# A nanobody against a Nocardiopsis phosphatase domain

A tryptophan, with the broadest ring system of any amino acid, sits on a helix at this site. The target is a tyrosine-specific protein phosphatase domain-containing protein from Nocardiopsis, and the binder is a nanobody. All structures and binding outcomes here are computational predictions, and none comes from an assay.

Target: MRWGAGEVGIVTVVTNDGFLLPSAPNFRDLGGHRTKEGRTVRDGLLYRSDALHTLTEQERTTYDGFGIRQLIDLRSSHERDRLPDLIPDGAEYTAIGVQRTESAGANFIDLFGDPEQARIAFGDGAAEKYMYEVYRGLVTDTEALDGYRDLVERAAKGPTSLVFHCSAGKDRTGWGAAVLLTILGVDREVVVADYVVSNDRQEATDHWMRLLSQESGLPWEDIQPMTRVKPDYLNSAFALVDQEYGSFDAYVAGGLKLTGATIESLKARMLA

Starting nanobody: EVQLVESGGGLVQAGGSLRLSCVASGITFRSIFMAWYRQPPGNERDWVATIVRKKKDYADSVKGRFTVSRDNAKNTLYLQMNSLEPEDTATYYCWDYADRIWGQGTLVTVSS

Structure prediction before any mutation:
């Protein structure tokens, strides 16, 4: 692995030929996926990312070169104020919160200053339970319904090519990507496979969190649910969609309140 | 807004020493999880050293010559660089793991 300096080494950012922006390692094009009907999601139109608040000079040149016309920030106002995005040349910036502002996951970094409190917060499956509640909120909260509707409408109707992101680019962004790809007709297995790619983009976080686990004595198994995506998290969101709306199409129409005209515009734009 | 500001760079003769500082600002900054990187002229950024709580790690090219440390009360990360070589010439950046932020950089030039 290009990010490890050894079994106990620490690497946070690496230059990697497989990553478009190594400082934002979850940045990627959603193009190339095939639909059930044999069409293909076009390249260069839909990007997802982790937060885009810092890039090297070389990465900034690459970033500006993508021709991105919309930067959509799914983070809370607190997150945006702390770490303002770098806006690509020629792009419109839009902030679309998808979580309640009061749904603060505790800043888990602060908890690692106190191992006892970290055990209480993460131990005995608490971290995993918290992650399931995050995905429940992405389906049911009014802020999420409004925000994901706005994301889809901007993808369908706004200036072409966009990037959308949250902090780590795995959960809020992961549901957004799953919704967009499912609307476009990508098979569920492929949607889940794209979602778990984020685990390959969290390797720097994994490395320093493993070292923290070793130094603090907090078991890695207790921490890992917060630092990774799991198919079960995404599948629980899809299952809740089925439970609440009866089908994904009913969620799109009734929950997100998207029109057939918007959906057809999205497909016409994004599918080859 | 969280910021990282490096200082202490400059011109030094081969065999010499420098101490770099990285000061974090912003009341929510957590200095527990920090790293140093360097970017030689015309090259990519290379990892130099990391500190996570009390654990330290170093790139092979600097082991025994460089020491990372910090002062949590001052939100400051340090890199003590001894026995400097011309190959150590680079812009040095600090990195915050928690917020994934680069500092602005400080230039170190080691003359032969």
């Amino acid at each position: 692995m290009r990010w490890g300096a050894g079994e106990v080494g620490i690497v946070t950012v690496v230059t990697n030929d497989g990553f478009l922006l190594p400082s934002a390692p979850n940045f990627r094009d959603l193009g190339g996926h095939r639909t059930k009907e044999g069409r293909t999601v076009r390249d260069g139109l839909l990007y997802r990312s982790d937060a885009l608040h810092t890039l090297t000079e070389q990465e900034r040149t690459t970033y500006d070169g993508f021709g991105i016309r919309q930067l959509i920030d799914l983070r809370s106002s607190h997150e945006r104020d702390r770490l303002p995005d770098l806006i690509p040349d020629g792009a419109e910036y839009t902030a679309i919160g998808v979580q309640r502002t009061e749904s603060a996951g505790a800043n888990f970094i602060d908890l690692f200053g106190d191992p006892e409190q970290a055990r209480i917060a993460f131990g005995d499956g608490a971290a995993e339970k918290y992650m399931y509640e995050v995905y429940r909120g992405l389906v049911t909260d009014t802020e999420a319904l409004d925000g994901y509707r706005d994301l889809v409408e901007r993808a369908a109707k706004g200036p072409t090519s966009l990037v959308f992101h949250c902090s780590a680019g795995k959960d809020r962004t992961g549901w957004g990507a799953a919704v967009l790809l499912t609307i476009l007709g990508v098979d569920r297995e492929v949607v889940v496979a794209d979602y778990v790619v984020s685990n390959d983009r969290q390797e720097a976080t994994d490395h320093w969190m493993r070292l923290l686990s070793q130094e603090s004595g907090l078991p890695w198994e207790d921490i890992q649910p917060m630092t990774r995506v799991k198919p079960d998290y995404l599948n629980s969101a899809f299952a809740l969609v089925d439970q609440e709306y009866g089908s994904f199409d009913a969620y799109v129409a009734g929950g997100l309140k998207l029109t057939g005209a918007t959906i057809e515009s999205l497909k016409a734009r994004m599918l080859a | 807004e969280v910021q990282l500001v490096e200082s202490g760079g400059g011109l030094v003769q081969a065999g010499g020493s420098l101490r770099l500082s990285c000061v974090a600002s912003g009341i929510t900054f957590r200095s527990i999880f920090m790293a140093w990187y360097r970017q030689p002229p015309g090259n990519e950024r290379d990892w130099v050293a990391t500190i996570v709580r009390k654990k330290k790690d170093y790139a092979d090219s600097v082991k025994g010559r460089f020491t990372v440390s910090r002062d949590n009360a001052k939100n400051t990360l340090y890199l003590q660089m001894n026995s400097l070589e011309p190959e150590d010439t680079a812009t040095y950046y600090c990195w915050d793991y928690a917020d994934r932020i680069w500092g602005q950089g400080t230039l170190v030039t080691v003359s032969s």

The tryptophan, W208, shares a helical stretch with H207, L211, L212 and E215. The site also includes the target's helical R82, I109 and D110 and its loop residues S23, D50 and H53. Numbering is sequential along each chain, without an antibody scheme. Every mutation is in the binder, and each design is built from and compared with the working design, the best so far.

## CDR1 and CDR2

It seems from the prediction that the F29Y variant binds more strongly than the starting nanobody. The CDR1 phenylalanine has no steady target contact, while tyrosine grazes the target's R82 and D110. A hydroxyl may suit these charged neighbours, though such light contact explains little. This becomes the working design.

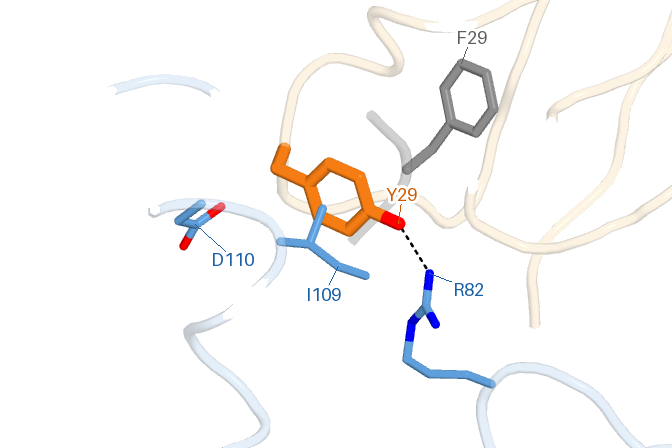
F29Y near target R82, I109 and D110, with the old binder laid onto the new pose, the old side chain gray, the new one orange and target residues blue. Throughout, dashed lines are the polar contacts of just the one model drawn; the text goes by what most predictions agree on, which may be fewer bonds.

Introducing K55L and D57R into CDR2 sharply lowers predicted affinity. Beforehand, K55 brushes the target's Q214 and E215, and D57 has no steady partner. The variant has no reliable pose, so neither the lost lysine nor the charge reversal can be singled out.

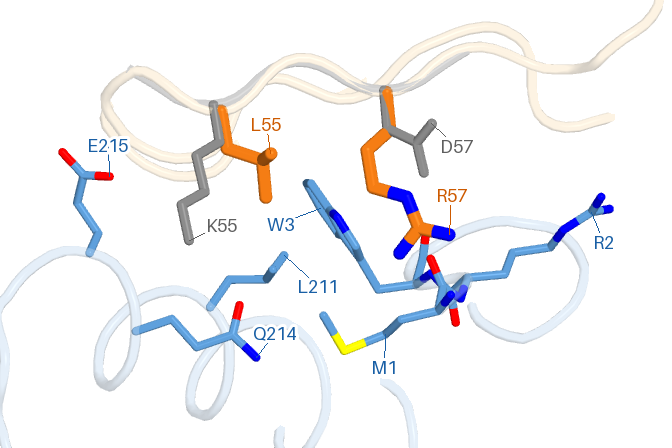
K55L and D57R laid onto the earlier pose, with target residues including L211, Q214 and E215.

## The W208 helix and its neighbours

For the K54R, Y97L and A98V variant, the modelled interface binds better. In CDR2, a passing contact with the target's E215 becomes a salt bridge from R54. In CDR3, leucine takes over the tyrosine's packing against W208, and V98 skims that ring as alanine did. The pose shifts, letting binder D57 hydrogen-bond to H207 and binder I101 rest against L83. Credit cannot be divided among the mutations, and all three are carried forward.

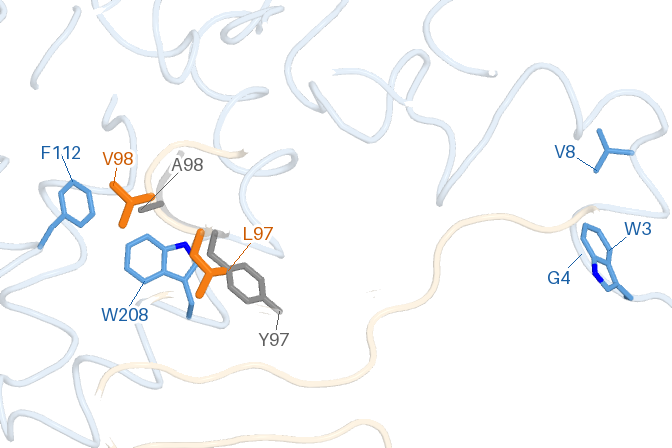
Y97L and A98V, with target residues including F112 and W208.

With G26T and D57S, predicted binding gets much worse. CDR1 position 26 loses its faint contact with the target's R82, and serine keeps neither the aspartate's hydrogen bond to H207 nor its packing on L211. As the pose shifts, binder W47, T50 and V52 also lose contacts along that helix. D57 may help seat CDR2, but the loss of glycine's flexibility could also matter.

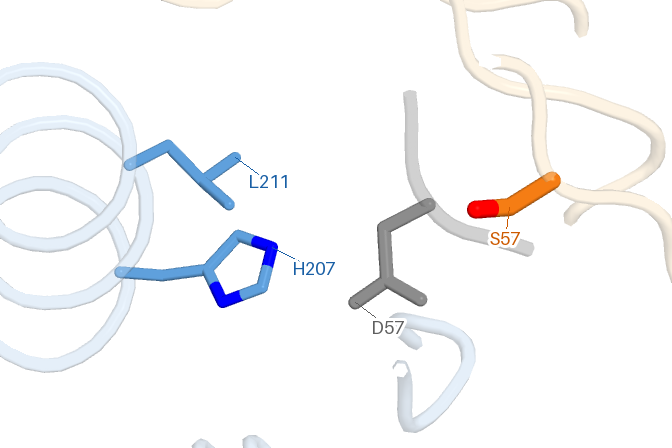
D57S beside target H207 and L211.

## The loops around D50 and H53

The combination of R54L, W95Y and R100I is predicted to leave the binder holding on far less tightly. The arginines had formed salt bridges with the target's E215 and D50, while W95, at the base of CDR3, lightly touched its S23 and T54. Hydrocarbon side chains cannot pair with acids, but without a dependable pose the cause stays open.

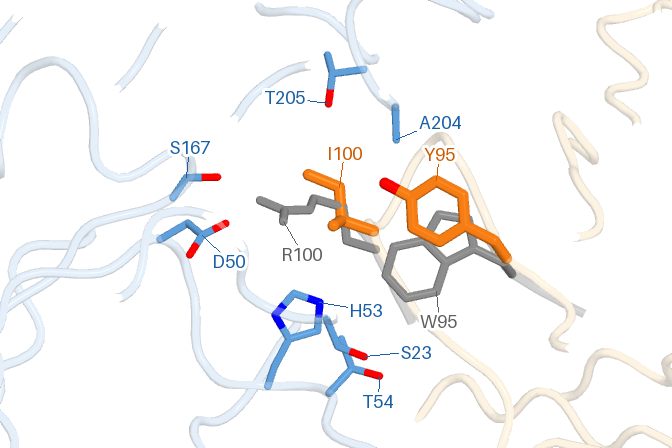
R100I and W95Y, with target residues including S23, D50, H53 and T54.

## The I109 and W208 surface

Predicted affinity for the R30G and K56I variant goes up. Neither position, in CDR1 and CDR2 respectively, touches the target steadily before or after, R30 having already lost its starting salt bridge to D110. Elsewhere, binder Y29 now hydrogen-bonds to and packs against D110, and V98 settles onto W208. The benefit is probably indirect, perhaps through loop shape. Both mutations join the working design.

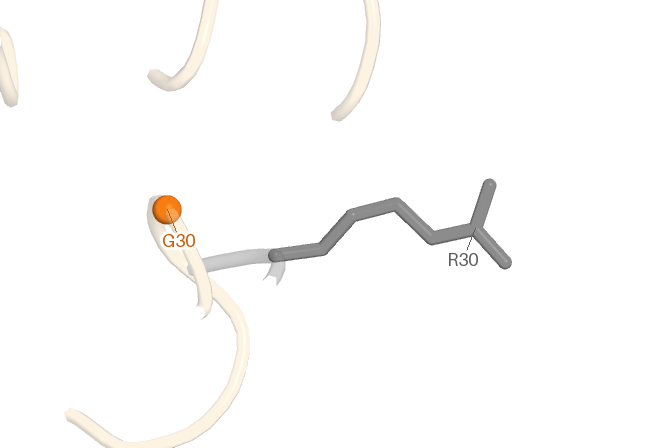
R30G, with no target residue close enough to be drawn.

The V98L variant appears to bind less strongly in the model. Valine packs against the target's W208, and leucine reaches I109 as well. The added contact does not explain the loss, though compact, beta-branched valine may better support the shape of CDR3.

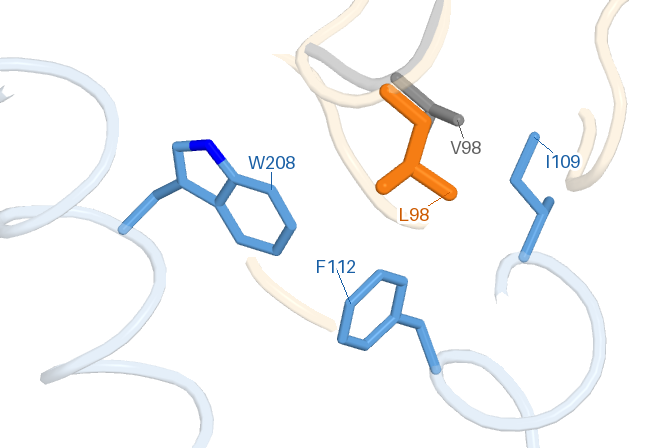
V98L among target I109, F112 and W208.

Introducing Y29S, R54K and L97P lowers predicted affinity. Serine loses the tyrosine's hydrogen bonds to the target's N107 and D110, along with its packing there and on I109. Lysine gives up the E215 salt bridge, while proline still lies against W208. Any of the three could contribute.

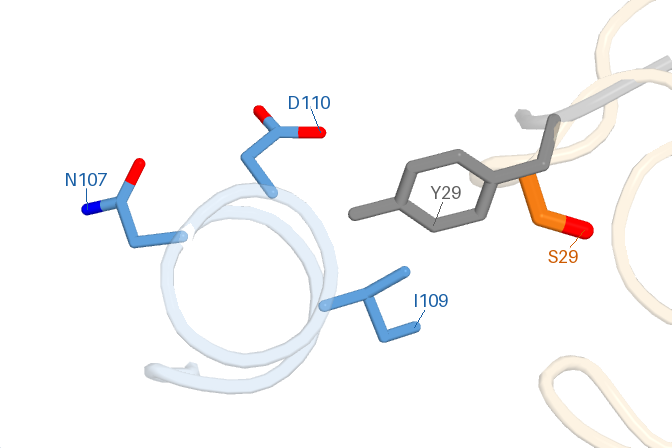
Y29S near target N107, I109 and D110.

With only R54K and L97P, the computed interface again binds worse, so losing Y29 is not required for a decline. K54 only grazes the target's E215, and P97 keeps the W208 contact. Proline restricts the backbone and lacks an amide hydrogen, which could disturb CDR3 even with that packing retained.

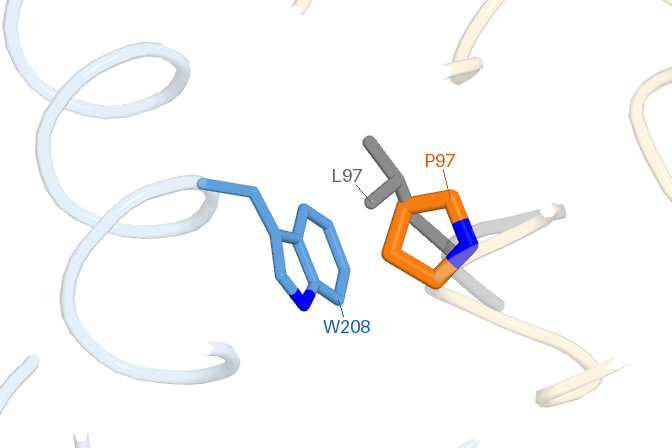
L97P against target W208.

## Charged and polar partners

When R54K is made alone, predicted binding stays about where it was, although the salt bridge to the target's E215 fades to a light touch. That bridge looks dispensable, which points to proline as the likely liability in the previous design. The working design keeps R54.

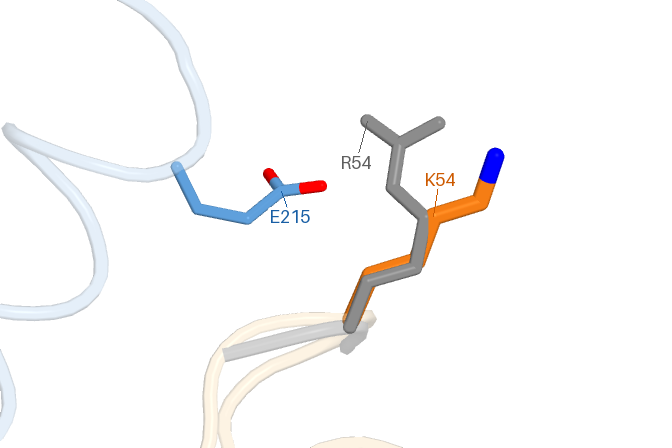
R54K beside target E215.

D99N leaves the binder binding far less tightly in the prediction. This CDR3 aspartate forms a salt bridge with the target's R82. Asparagine keeps the backbone hydrogen bond to target H53 and adds packing on L83, but offers R82 only a neutral hydrogen bond. Binder T28 and Y29 also lose their hydrogen bonds to R82 and D110. Since the side chains are nearly the same size, the negative charge is probably what matters.

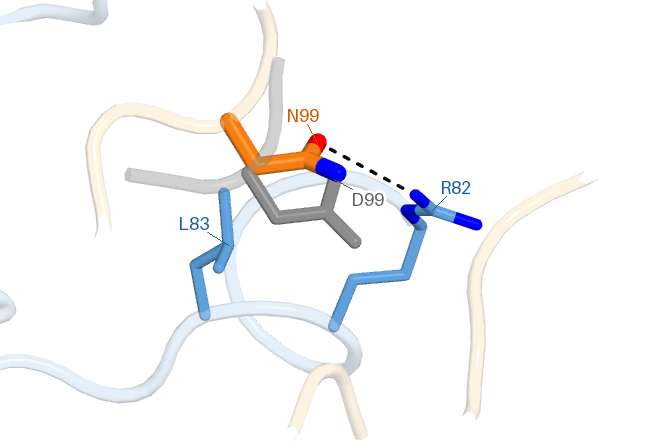
D99N beside target R82 and L83.

Predicted affinity for the T50I and D57A variant goes down. In CDR2, threonine's packing against the target's L211 gives way to glancing isoleucine contacts with H207, W208 and L211. Alanine cannot hydrogen-bond to H207 and loses steady contact altogether, while framework W47 also leaves that histidine. This fits a role for D57 without isolating it.

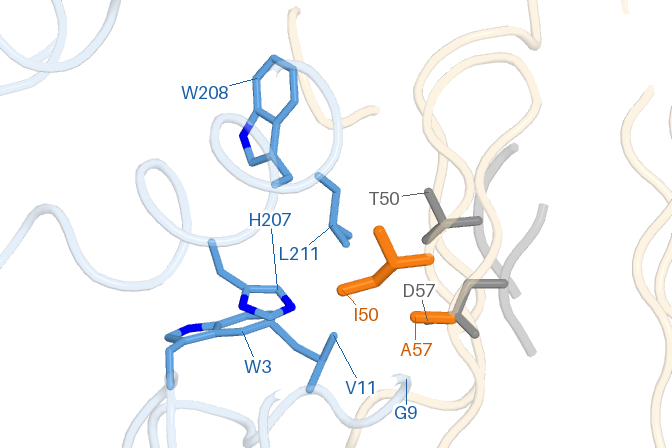
T50I and D57A, with target residues including H207, W208 and L211.

It seems that the R100K variant binds about as strongly as the working design in the model. Lysine loses the salt bridge to the target's D50 and the hydrogen bond to the S23 backbone, keeping its own backbone bond to H53. Those side-chain contacts appear expendable, at least while the positive charge remains. R100 stays.

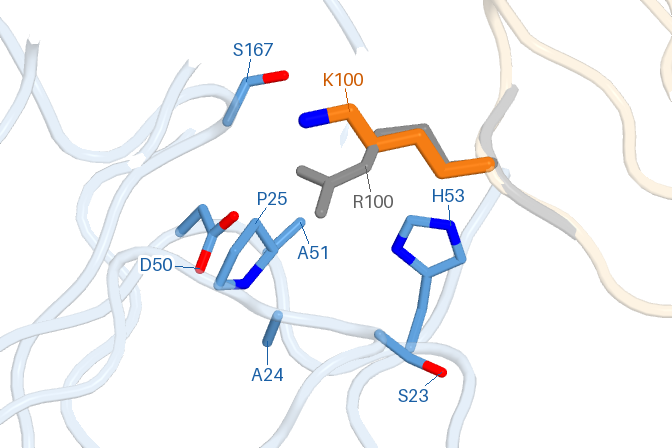
R100K, with target residues including S23, D50, H53 and S167.

## Aromatic packing and the CDR3 contacts

Introducing L97W and R100Q greatly lowers predicted affinity. Tryptophan extends the leucine's W208 contact to the target's I109, M209 and L212, but binder F33 and V98 lose their hold on W208. Glutamine stays against target H53 and has no charge to offer D50. Crowding, lost charge or both may be responsible.

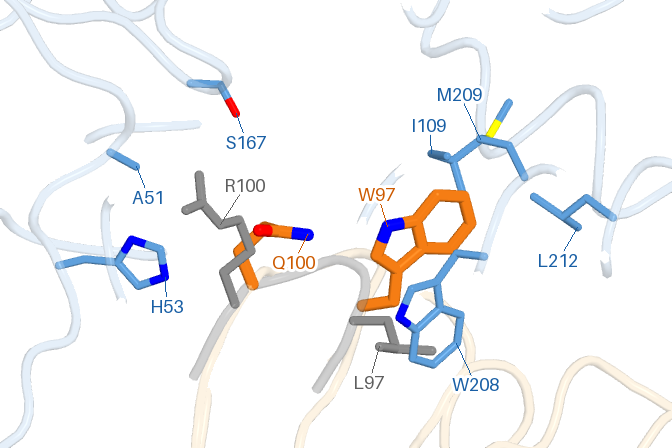
R100Q and L97W, with target residues including H53, I109, W208 and L212.

For the F33Y, T50S and I101L variant, the modelled interface binds much worse. CDR1's F33 packs against the target's I109, W208 and L212, whereas tyrosine only brushes L212, perhaps because its hydroxyl fits poorly among nonpolar groups. Position 50 trades L211 for W208, and position 101 exchanges packing on target H53 and L83 for slight contact with H53 and T54. The individual costs cannot be separated.

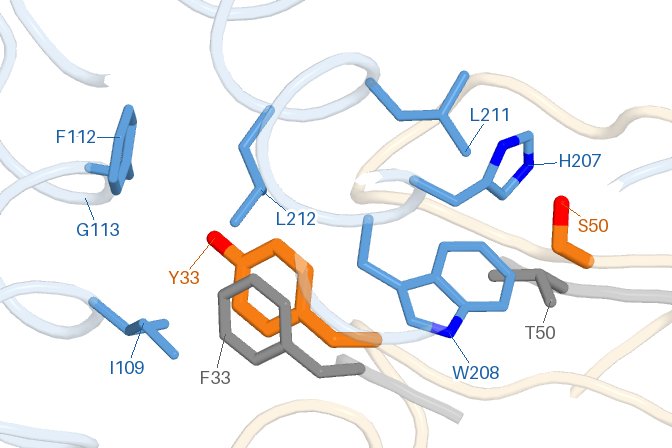
F33Y and T50S, with target residues including I109, W208, L211 and L212.

As for Y29G and R100T, predicted binding gets far worse. Glycine removes the tyrosine's contacts with the target's N107, I109 and D110. Threonine hydrogen-bonds to H53 but reaches neither D50 nor S23. Every uncharged replacement for R100 fares poorly, though always alongside other mutations.

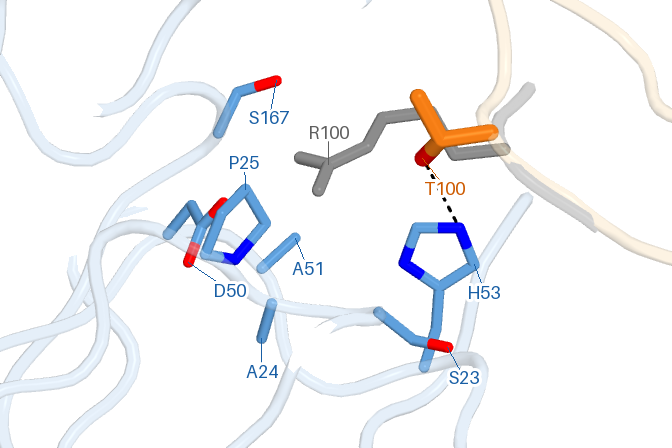
R100T, with target residues including S23, D50, H53 and S167.

## What the site favors

The best design overall carries F29Y, R30G, K54R, K56I, Y97L and A98V. It is predicted to bind far better than the starting nanobody, with a confidently modelled interface.

Final nanobody: EVQLVESGGGLVQAGGSLRLSCVASGITYGSIFMAWYRQPPGNERDWVATIVRRKIDYADSVKGRFTVSRDNAKNTLYLQMNSLEPEDTATYYCWDLVDRIWGQGTLVTVSS

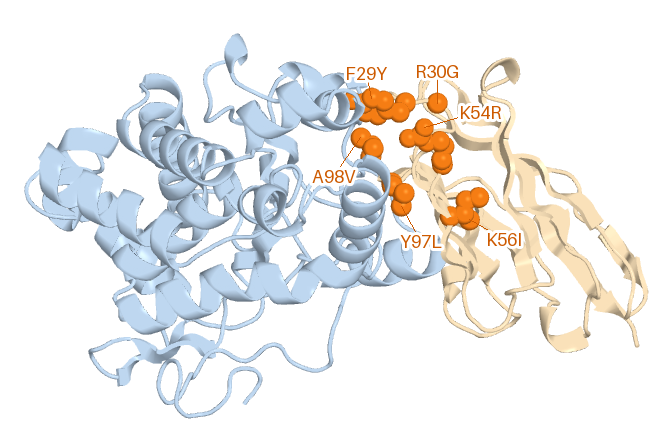
The final complex, with the target pale blue, the binder pale orange and side chains that differ from the start as orange spheres.

The predictions favor a fitted nonpolar surface around the target's W208, supplied by binder F33, V52, L97 and V98. Extra bulk is no advantage: leucine at 98 does worse, and proline and tryptophan at 97 appear only in poorer designs.

Among polar contacts, the clearest preference is for a negative charge at binder position 99, facing R82. Tyrosine at 29 is favored over phenylalanine and ultimately combines ring packing with hydrogen bonds to N107 and D110. Evidence from combined mutations also supports keeping D57 against H207 and T50 against L211. Positions 54 and 100 each accept arginine or lysine, so their particular salt bridges seem optional, but uncharged replacements are best treated with caution.